Designing a minibinder against phosphoribosyl-ATP pyrophosphohydrolase

The site on phosphoribosyl-ATP pyrophosphohydrolase posed a problem of mixed chemistry. A helical stretch rich in glutamates lay beside basic residues, leucines and aromatic rings. Charged groups give up favorable contact with water when an interface covers them, so a binder had to repay that cost while also fitting their nonpolar neighbors.

Target sequence: MTDPKTLTSVAEFHKTFQHPILDQPTIPAEKRCELRVSLIAEELKELEEAIQNKDLVEIADALCDIQYVLSGAVLEFGLKDKFNALFEEVQRSNMSKACKSVKEAEETMKYYKEEKGVDSYYKEVDGLFLVFREGDNKTLKSIYYSPADLKSIIEQ

The starting binder, 68 residues long, met the site with two helices: QSEVTDLVNEYGHYAEVTLERMRRVARKLAAGGGENEPNLRKRYARLRPRRAKLLRLYRAAVRELAAQ

Structure prediction before any mutation:
């Protein structure tokens, strides 16, 4: 699959029609922020209505419009040059919930057994190792999970 | 470009987008909405005050710009 140029294409639209693109991270004036929130909320309502009508063409249109106004907000908050790094850091953090090795999985299982009294097992999935609680198969996150650090990226 | 100029541009743009959506809904209702008629009427009733609000914001921004 291929990804659309969601930020670049919307930046071209903003430039053409003289909608704001800020170069540095910022929180704009209140009315700008209110407008940006209102645009995203409207497109979400459009998606809800398209689903209620069972109209796949309108669903696709609404999904595109959500992405379009979301990209507009990224441009308005001055995040155009940092957003890829921000998103990659969020992705790294989310994926750190999985263990990267058998060793990490076994350390994770040991932690849950010793600290929580929870029996668990692991499975390899696409080169990662998922730890599952016995009984209900709830996924247990790796003890090497770490949260995203977005502040350092914004402040670079 | 000033914040007020940006507000004029975008309130105007999204008021027009909203109008085009209202026209599309009206055309579907005129063609017979079938099972979706109640949902289309509800959507039209939601879009109408949204457009009115965007036009009020637009006019206020134009007045503010003219005062500068």
């Amino acid at each position: 699959m291929t990804d659309p140029k969601t930020l670049t294409s919307v930046a071209e639209f903003h430039k053409t029609f003289q909608h704001p693109i800020l170069d540095q991270p910022t929180i704009p004036a209140e009315k700008r922020c209110e407008l940006r929130v209102s645009l995203i909320a409207e497109e979400l309502k459009e998606l809800e209505e398209a689903i209620q009508n069972k109209d796949l063409v309108e669903i696709a249109d609404a999904l595109c419009d959500i992405q379009y106004v979301l990209s507009g907000a990224v441009l308005e908050f001055g995040l155009k040059d940092k957003f890829n790094a921000l998103f990659e850091e969020v992705q790294r953090s989310n994926m750190s919930k999985a263990c990267k090795s058998v060793k990490e999985a076994e350390e994770t299982m040991k932690y849950y057994k010793e600290e929580k009294g929870v029996d668990s097992y692991y499975k390899e999935v696409d080169g990662l190792f998922l730890v599952f609680r016995e009984g209900d198969n709830k996924t247990l996150k790796s003890i090497y999970y770490s949260p995203a650090d977005l502040k350092s990226i914004i402040e670079q | 470009q000033s914040e007020v100029t940006d507000l004029v541009n975008e309130y105007g743009h999204y008021a027009e987008v909203t109008l085009e959506r209202m026209r599309r809904v009206a055309r579907k209702l005129a063609a017979g909405g079938g099972e979706n008629e109640p949902n289309l009427r509800k959507r039209y009733a939601r879009l109408r005050p949204r457009r009115a609000k965007l036009l009020r914001l637009y006019r206020a921004a134009v007045r503010e710009l003219a005062a500068q």

All structures and changes in binding described here came from computation, with nothing measured. Each mutant carried one or two swaps in the binder and was compared with the working design, the best one so far.

Mutant 1. Glu10→Ser/Arg50→Asp was, in summary, a predicted setback. On the first helix, Ser10 hydrogen-bonded to target His19 and Arg32 but gave up the glutamate's salt bridges to Arg32 and Arg36. On the second, Arg50 had paired with target Glu42 and hydrogen-bonded to Ser38, whereas Asp50 set a like charge beside Glu42. That repulsion was a plausible cause, though neither swap was isolated.

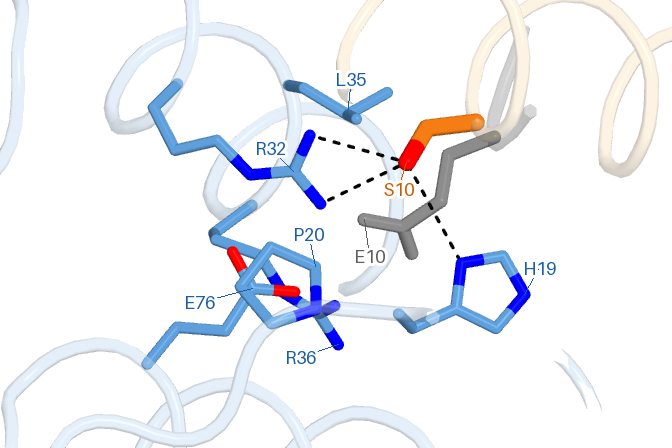
Glu10→Ser near target His19, Arg32, Arg36 and Glu76, with the old side chain gray, the new one orange and target residues blue. The close-ups each come from a single predicted structure, whose polar contacts are dashed; the description keeps to bonds found in a majority of the models.

Mutant 2. Leu7→Lys was expected to leave the binder less able to bind. Leu7, on the first helix, had rested against target Lys31 and Arg32, and lysine kept only the Arg32 contact. A nonpolar side chain can lie along the carbon stems of basic residues, and leucine probably fitted them better.

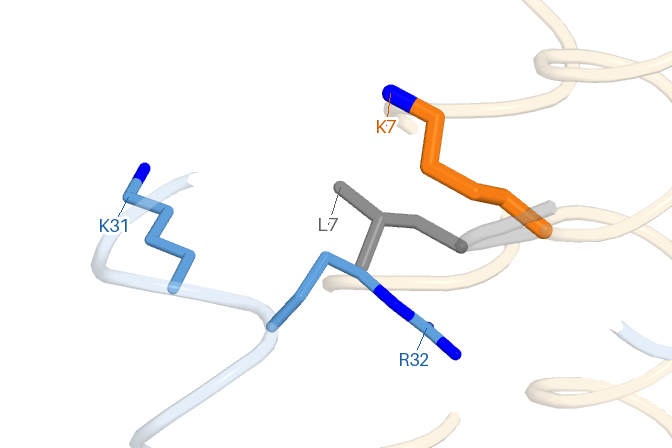
Leu7→Lys beside target Lys31 and Arg32.

Mutant 3. Against the target, Arg50→Lys was predicted to perform worse than the working design. Lysine preserved the salt bridge to target Glu42 but lost the hydrogen bond to Ser38. Charge alone seemed insufficient here, perhaps because arginine's broad guanidinium group can reach neighboring acceptors at once.

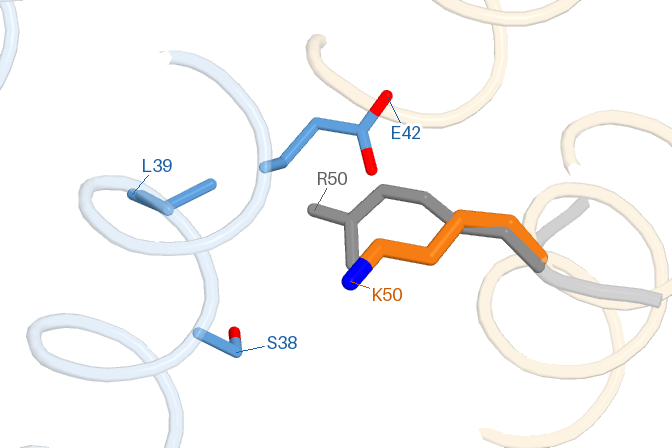
Arg50→Lys with target Ser38, Leu39 and Glu42.

Mutant 4. The computed affinity of Tyr11→Glu/Arg21→Met came out far behind. On the first helix, Tyr11 had lain against target Leu35, while Arg21 had formed salt bridges with target Glu43 and Asp65. The mutant could not be placed reliably, so a chemical mismatch at either position remained an inference.

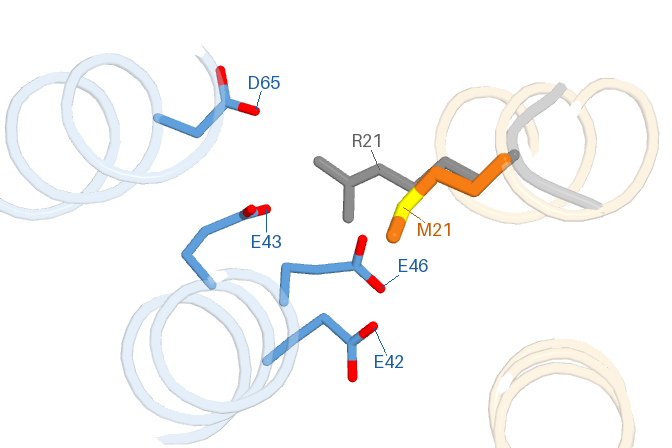
Arg21→Met, overlaid on the earlier design's pose, near target Glu42, Glu43, Glu46 and Asp65.

Mutant 5. Asn9→Ser/Arg46→Asn was one to drop, with far worse predicted binding. Asn9 had only grazed target Gln18 and His19, but Arg46, on the second helix, had paired with target Glu42, Glu46 and Glu49. Losing that charge was the likelier cause, although no dependable structure emerged to support this.

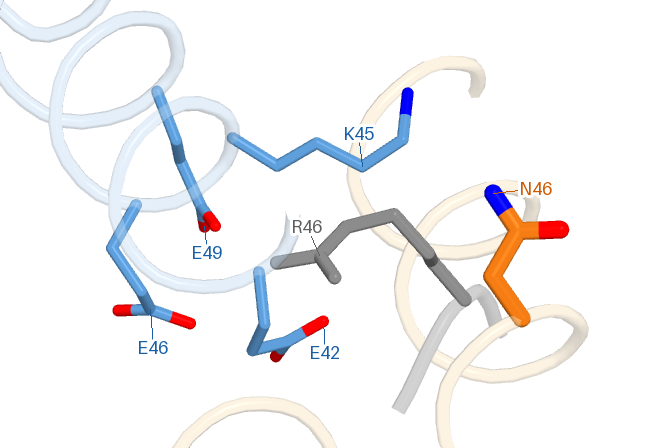
Arg46→Asn with target Glu42, Lys45, Glu46 and Glu49.

Mutant 6. With Glu64→Asp, modelled engagement of the target persisted about unchanged. Glu64, late in the second helix, had merely brushed target Lys31, and the shorter aspartate made no lasting contact. Little seemed at stake there, and the starting sequence remained the working design.

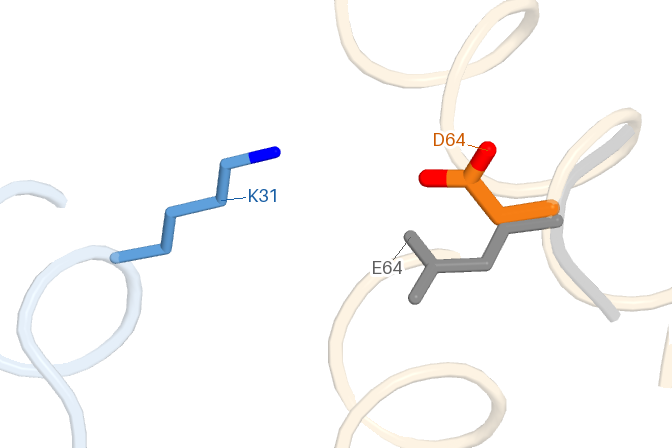
Glu64→Asp near target Lys31.

Mutant 7. Leu7→Ile amounted to a predicted setback. Like lysine before it, isoleucine touched target Arg32 but lost Lys31, and the binder's Glu10 lost its hydrogen bond to target His19. Since isoleucine is also nonpolar but branches nearer the backbone, shape appeared to matter.

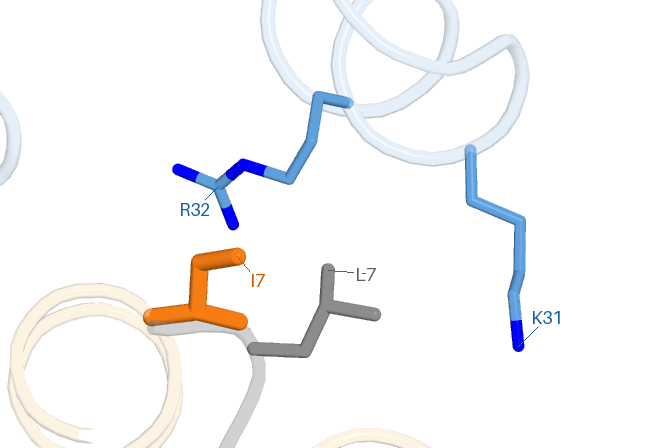
Leu7→Ile beside target Lys31 and Arg32.

Mutant 8. Leu40→Tyr/Arg43→Lys was expected to leave the binder better able to bind, and both second-helix swaps were carried forward. Tyr40, like the leucine, scarcely reached target Asn53. Lys43 kept the salt bridge to target Glu46 and still lay against Glu49, though no longer paired with it. The binder's Arg21 gained a bridge to target Glu46, but the contacts did not clearly explain the gain.

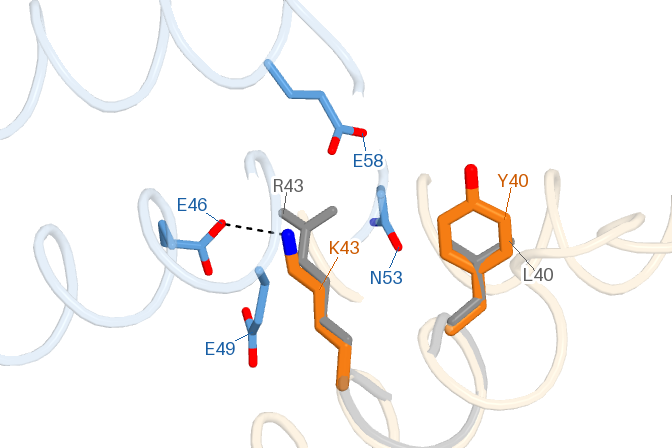
Leu40→Tyr/Arg43→Lys with target Glu46, Glu49, Asn53 and Glu58.

Mutant 9. In the predictions, Arg46→Lys/Leu47→Val performed far worse than the working design. No trustworthy arrangement of the complex was found. Leu47 had only skimmed target Glu42 and Glu46, so lysine may have failed to reproduce arginine's reach across the glutamates. Valine, a poorer helix former, could also have contributed.

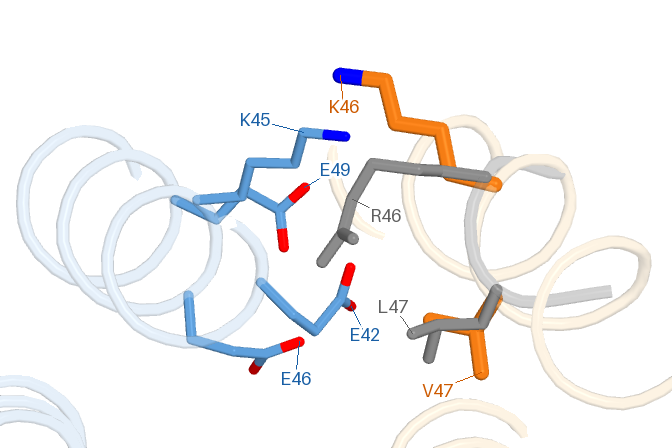
Arg46→Lys/Leu47→Val with target Glu42, Lys45, Glu46 and Glu49.

Mutant 10. The predicted affinity of Arg46→Asn/Arg50→Thr fell far behind. Both arginines had paired with the target's acidic stretch, sharing Glu42, and both replacements were short and neutral. Lost charge pairing was a reasonable explanation, but the mutant's position was too uncertain for its contacts to be read.

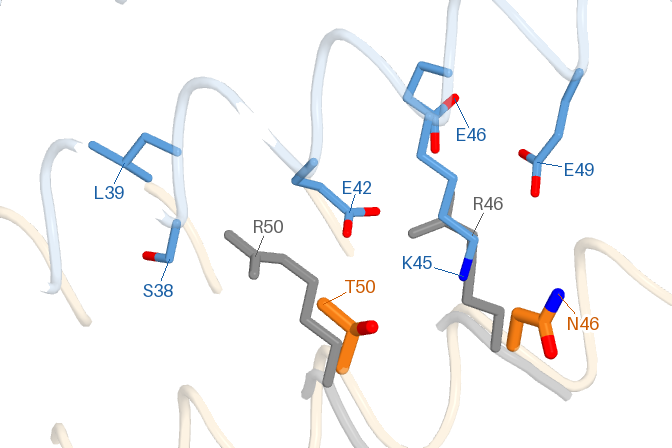
Arg46→Asn/Arg50→Thr near target Ser38, Glu42, Glu46 and Glu49.

Mutant 11. His13→Phe was a keeper, predicted to bind better. On the first helix, histidine had leaned only on target His19, whereas phenylalanine also met the target's own Phe13 and Phe17. The larger, less polar ring probably covered this aromatic patch more fully, and this lone swap joined the working design.

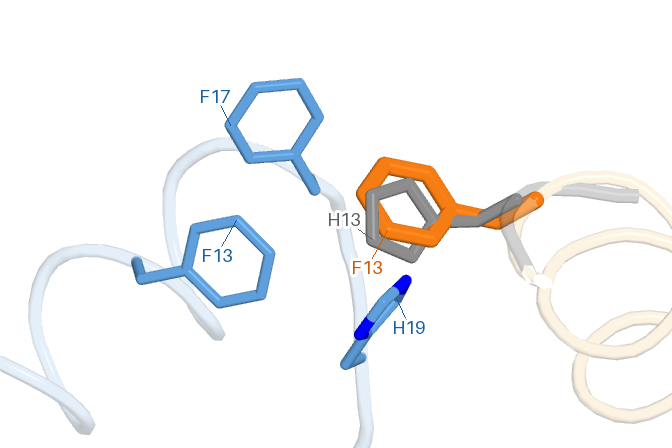
Binder His13→Phe among target Phe13, Phe17 and His19.

Mutant 12. With Arg59→Asp, computed engagement stayed about the same. Neither residue at this second-helix position held any steady contact with the target, which probably explained why a charge reversal was tolerated. The swap was not kept.

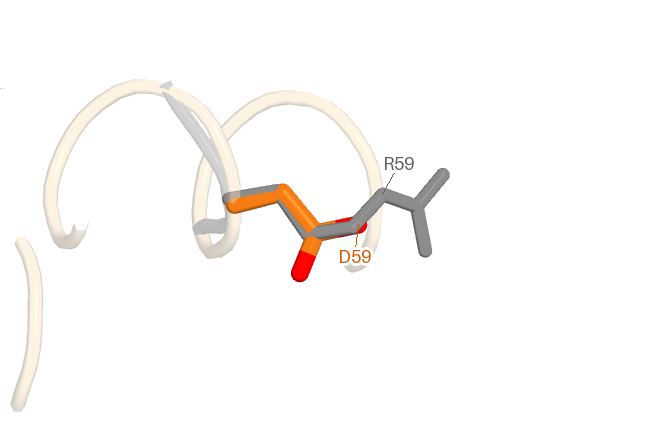
Arg59→Asp, with no target residue near enough to draw.

Mutant 13. Tyr11→Ala/Leu47→Ala was a large predicted setback. Neither alanine held on to the target, so the contact with its Leu35 vanished, and the binder's Leu7 also came away from target Lys31 and Arg32. The larger side chains may have helped seat the helices, though their shares could not be separated.

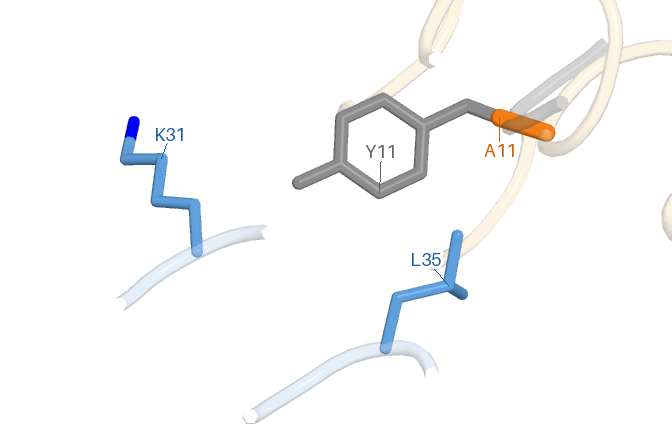
Tyr11→Ala near target Lys31 and Leu35.

Mutant 14. Glu10→Ser/Glu16→Gly was expected to make the binder better able to bind, and both swaps were kept. Glu10 had bridged to target Arg32 and Arg36 but sat near the like charge of Glu76. Ser10 simply hydrogen-bonded to target Arg32, and position 16 had no stable contact before or after. Relief of repulsion may have helped, although neither swap was tested alone. The result hinted that Asp50 had been the liability in mutant 1, albeit in a different background.

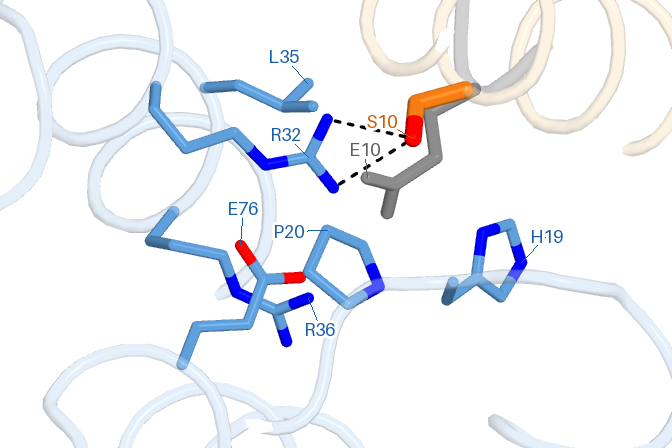
Glu10→Ser with target His19, Arg32, Leu35, Arg36 and Glu76.

Mutant 15. Tyr11→Val/Tyr40→Asn was modelled as performing worse than the working design. Val11 still touched target Leu35 and Asn40 gained a hydrogen bond to target Asn53, but the binder's Asn9 lost its bond to the backbone of target Phe17. Valine may have filled the space less well, or Tyr40 mattered more than its faint contacts suggested.

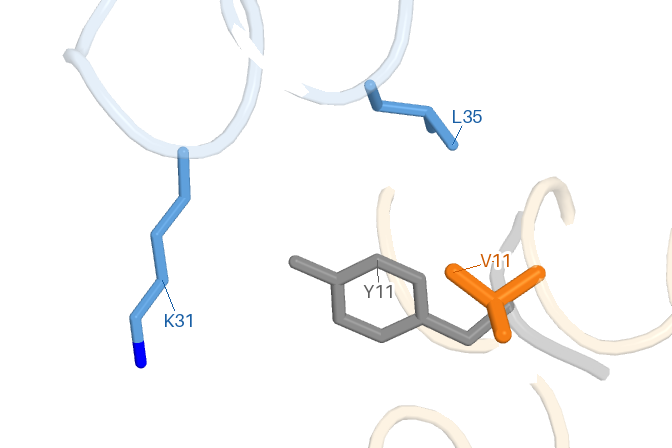
Tyr11→Val near target Lys31 and Leu35.

Mutant 16. The computed affinity of Asn36→Thr/Lys43→Asn came out behind. Asn36, early in the second helix, had hydrogen-bonded to the backbone of target Asn53, a residue that threonine hardly reached. Asn43 traded the salt bridge with target Glu46 for hydrogen bonds to Glu49 and Asn53. These new bonds apparently did not repay the combined losses.

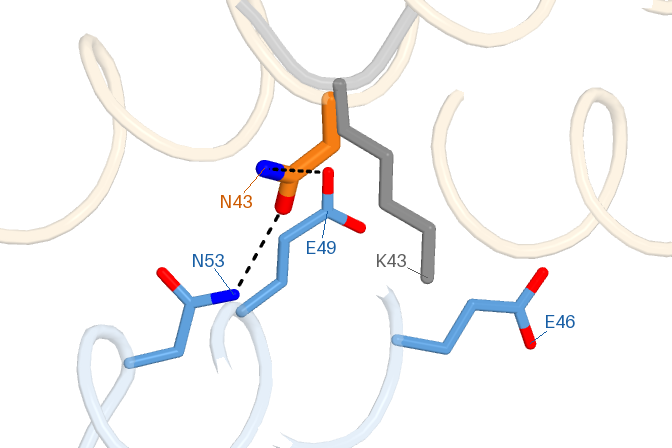
Lys43→Asn with target Glu46, Glu49 and Asn53.

Mutant 17. Ser10→Tyr/Lys43→Arg was one to discard, predicted to bind far worse. Tyr10 spread across target His19, Pro20, Arg32, Leu35 and Leu39 and hydrogen-bonded to Glu76, while Arg43 paired with target Glu49 and Glu58 instead of Glu46. The binder's Asn9, however, lost its bonds to the backbone of target Phe17 and Gln18. The bulky ring may have wedged the helix away from that backbone, though the arginine could share the blame.

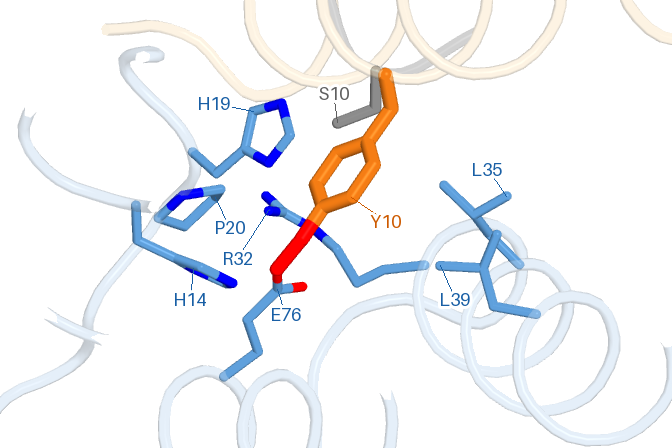
Ser10→Tyr among target His19, Pro20, Arg32, Leu35, Leu39 and Glu76.

Mutant 18. With Phe13→Met/Arg21→Tyr, predicted engagement waned. Met13 touched the same target rings as phenylalanine had. Arg21 had formed salt bridges with target Glu42, Glu43, Glu46 and Asp65, which Tyr21 replaced with hydrogen bonds to Glu43 and Asp65. A neutral group probably suited this acidic cluster less well, and methionine's flexibility may have added a cost.

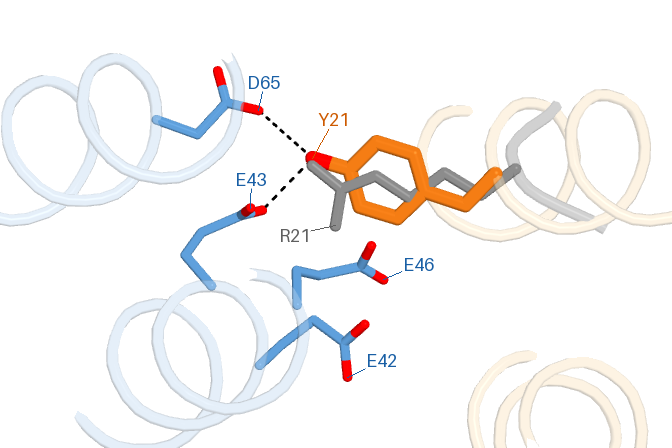
Arg21→Tyr with target Glu42, Glu43, Glu46 and Asp65.

Mutant 19. The prediction for Leu7→Asp was a setback. Aspartate gained a salt bridge to target Arg32 but gave up leucine's contact with Lys31. Every replacement at this position lost that contact, suggesting that leucine's fit was worth more than a new charge pair.

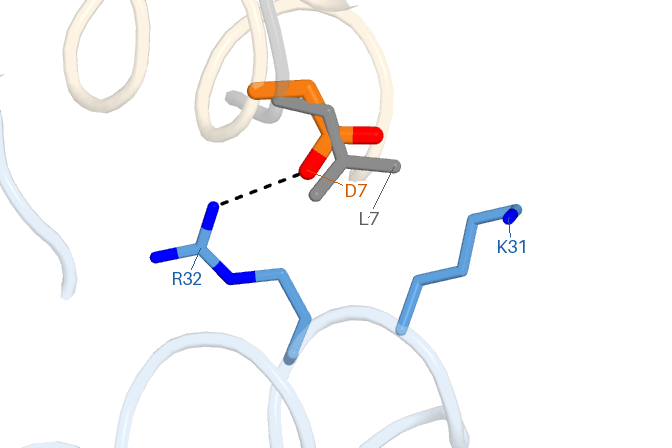
Leu7→Asp beside target Lys31 and Arg32.

The best design overall was mutant 14, carrying Glu10→Ser/His13→Phe/Glu16→Gly/Leu40→Tyr/Arg43→Lys. It was predicted to bind far better than the starting binder, and its interface was modelled with confidence.

Final sequence: QSEVTDLVNSYGFYAGVTLERMRRVARKLAAGGGENEPNYRKKYARLRPRRAKLLRLYRAAVRELAAQ

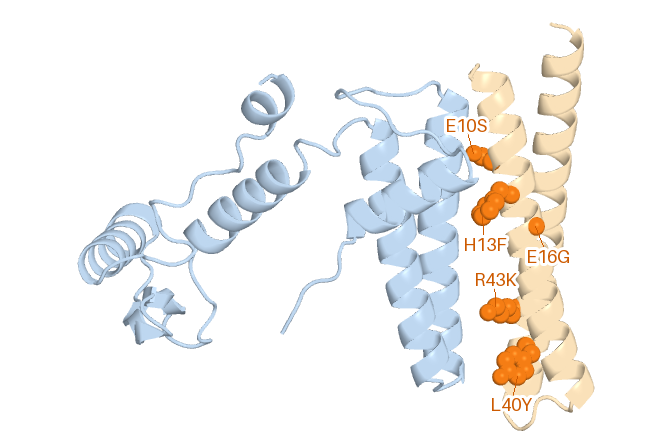
The whole final complex, with the target pale blue, the binder pale orange and side chains that differ from the start as orange spheres.

Overall, the predictions favored long, positive side chains facing the target's acidic residues: the binder's Arg21, Arg46 and Arg50, accompanied by Lys28 and Lys43. Only at position 50 was arginine's advantage over lysine isolated, but every mutant that replaced Arg46 fared far worse. Along the first helix, they favored Leu7 against target Lys31, Tyr11 against target Leu35, and phenylalanine at position 13 on the aromatic patch. A small polar residue at position 10 also appeared suitable, as did the binder's Asn9 and Asn36, which hydrogen-bonded to the target's backbone. The evidence for these, and for Tyr11, came from paired swaps.

Changes to avoid were neutral or acidic residues opposite the glutamates, bulk at position 10, smaller side chains at position 11, and replacement of Leu7, even by its isomer. The swaps at positions 59 and 64 mattered little. Predicted binding seemed to depend more on matching local charge and shape than on adding contacts.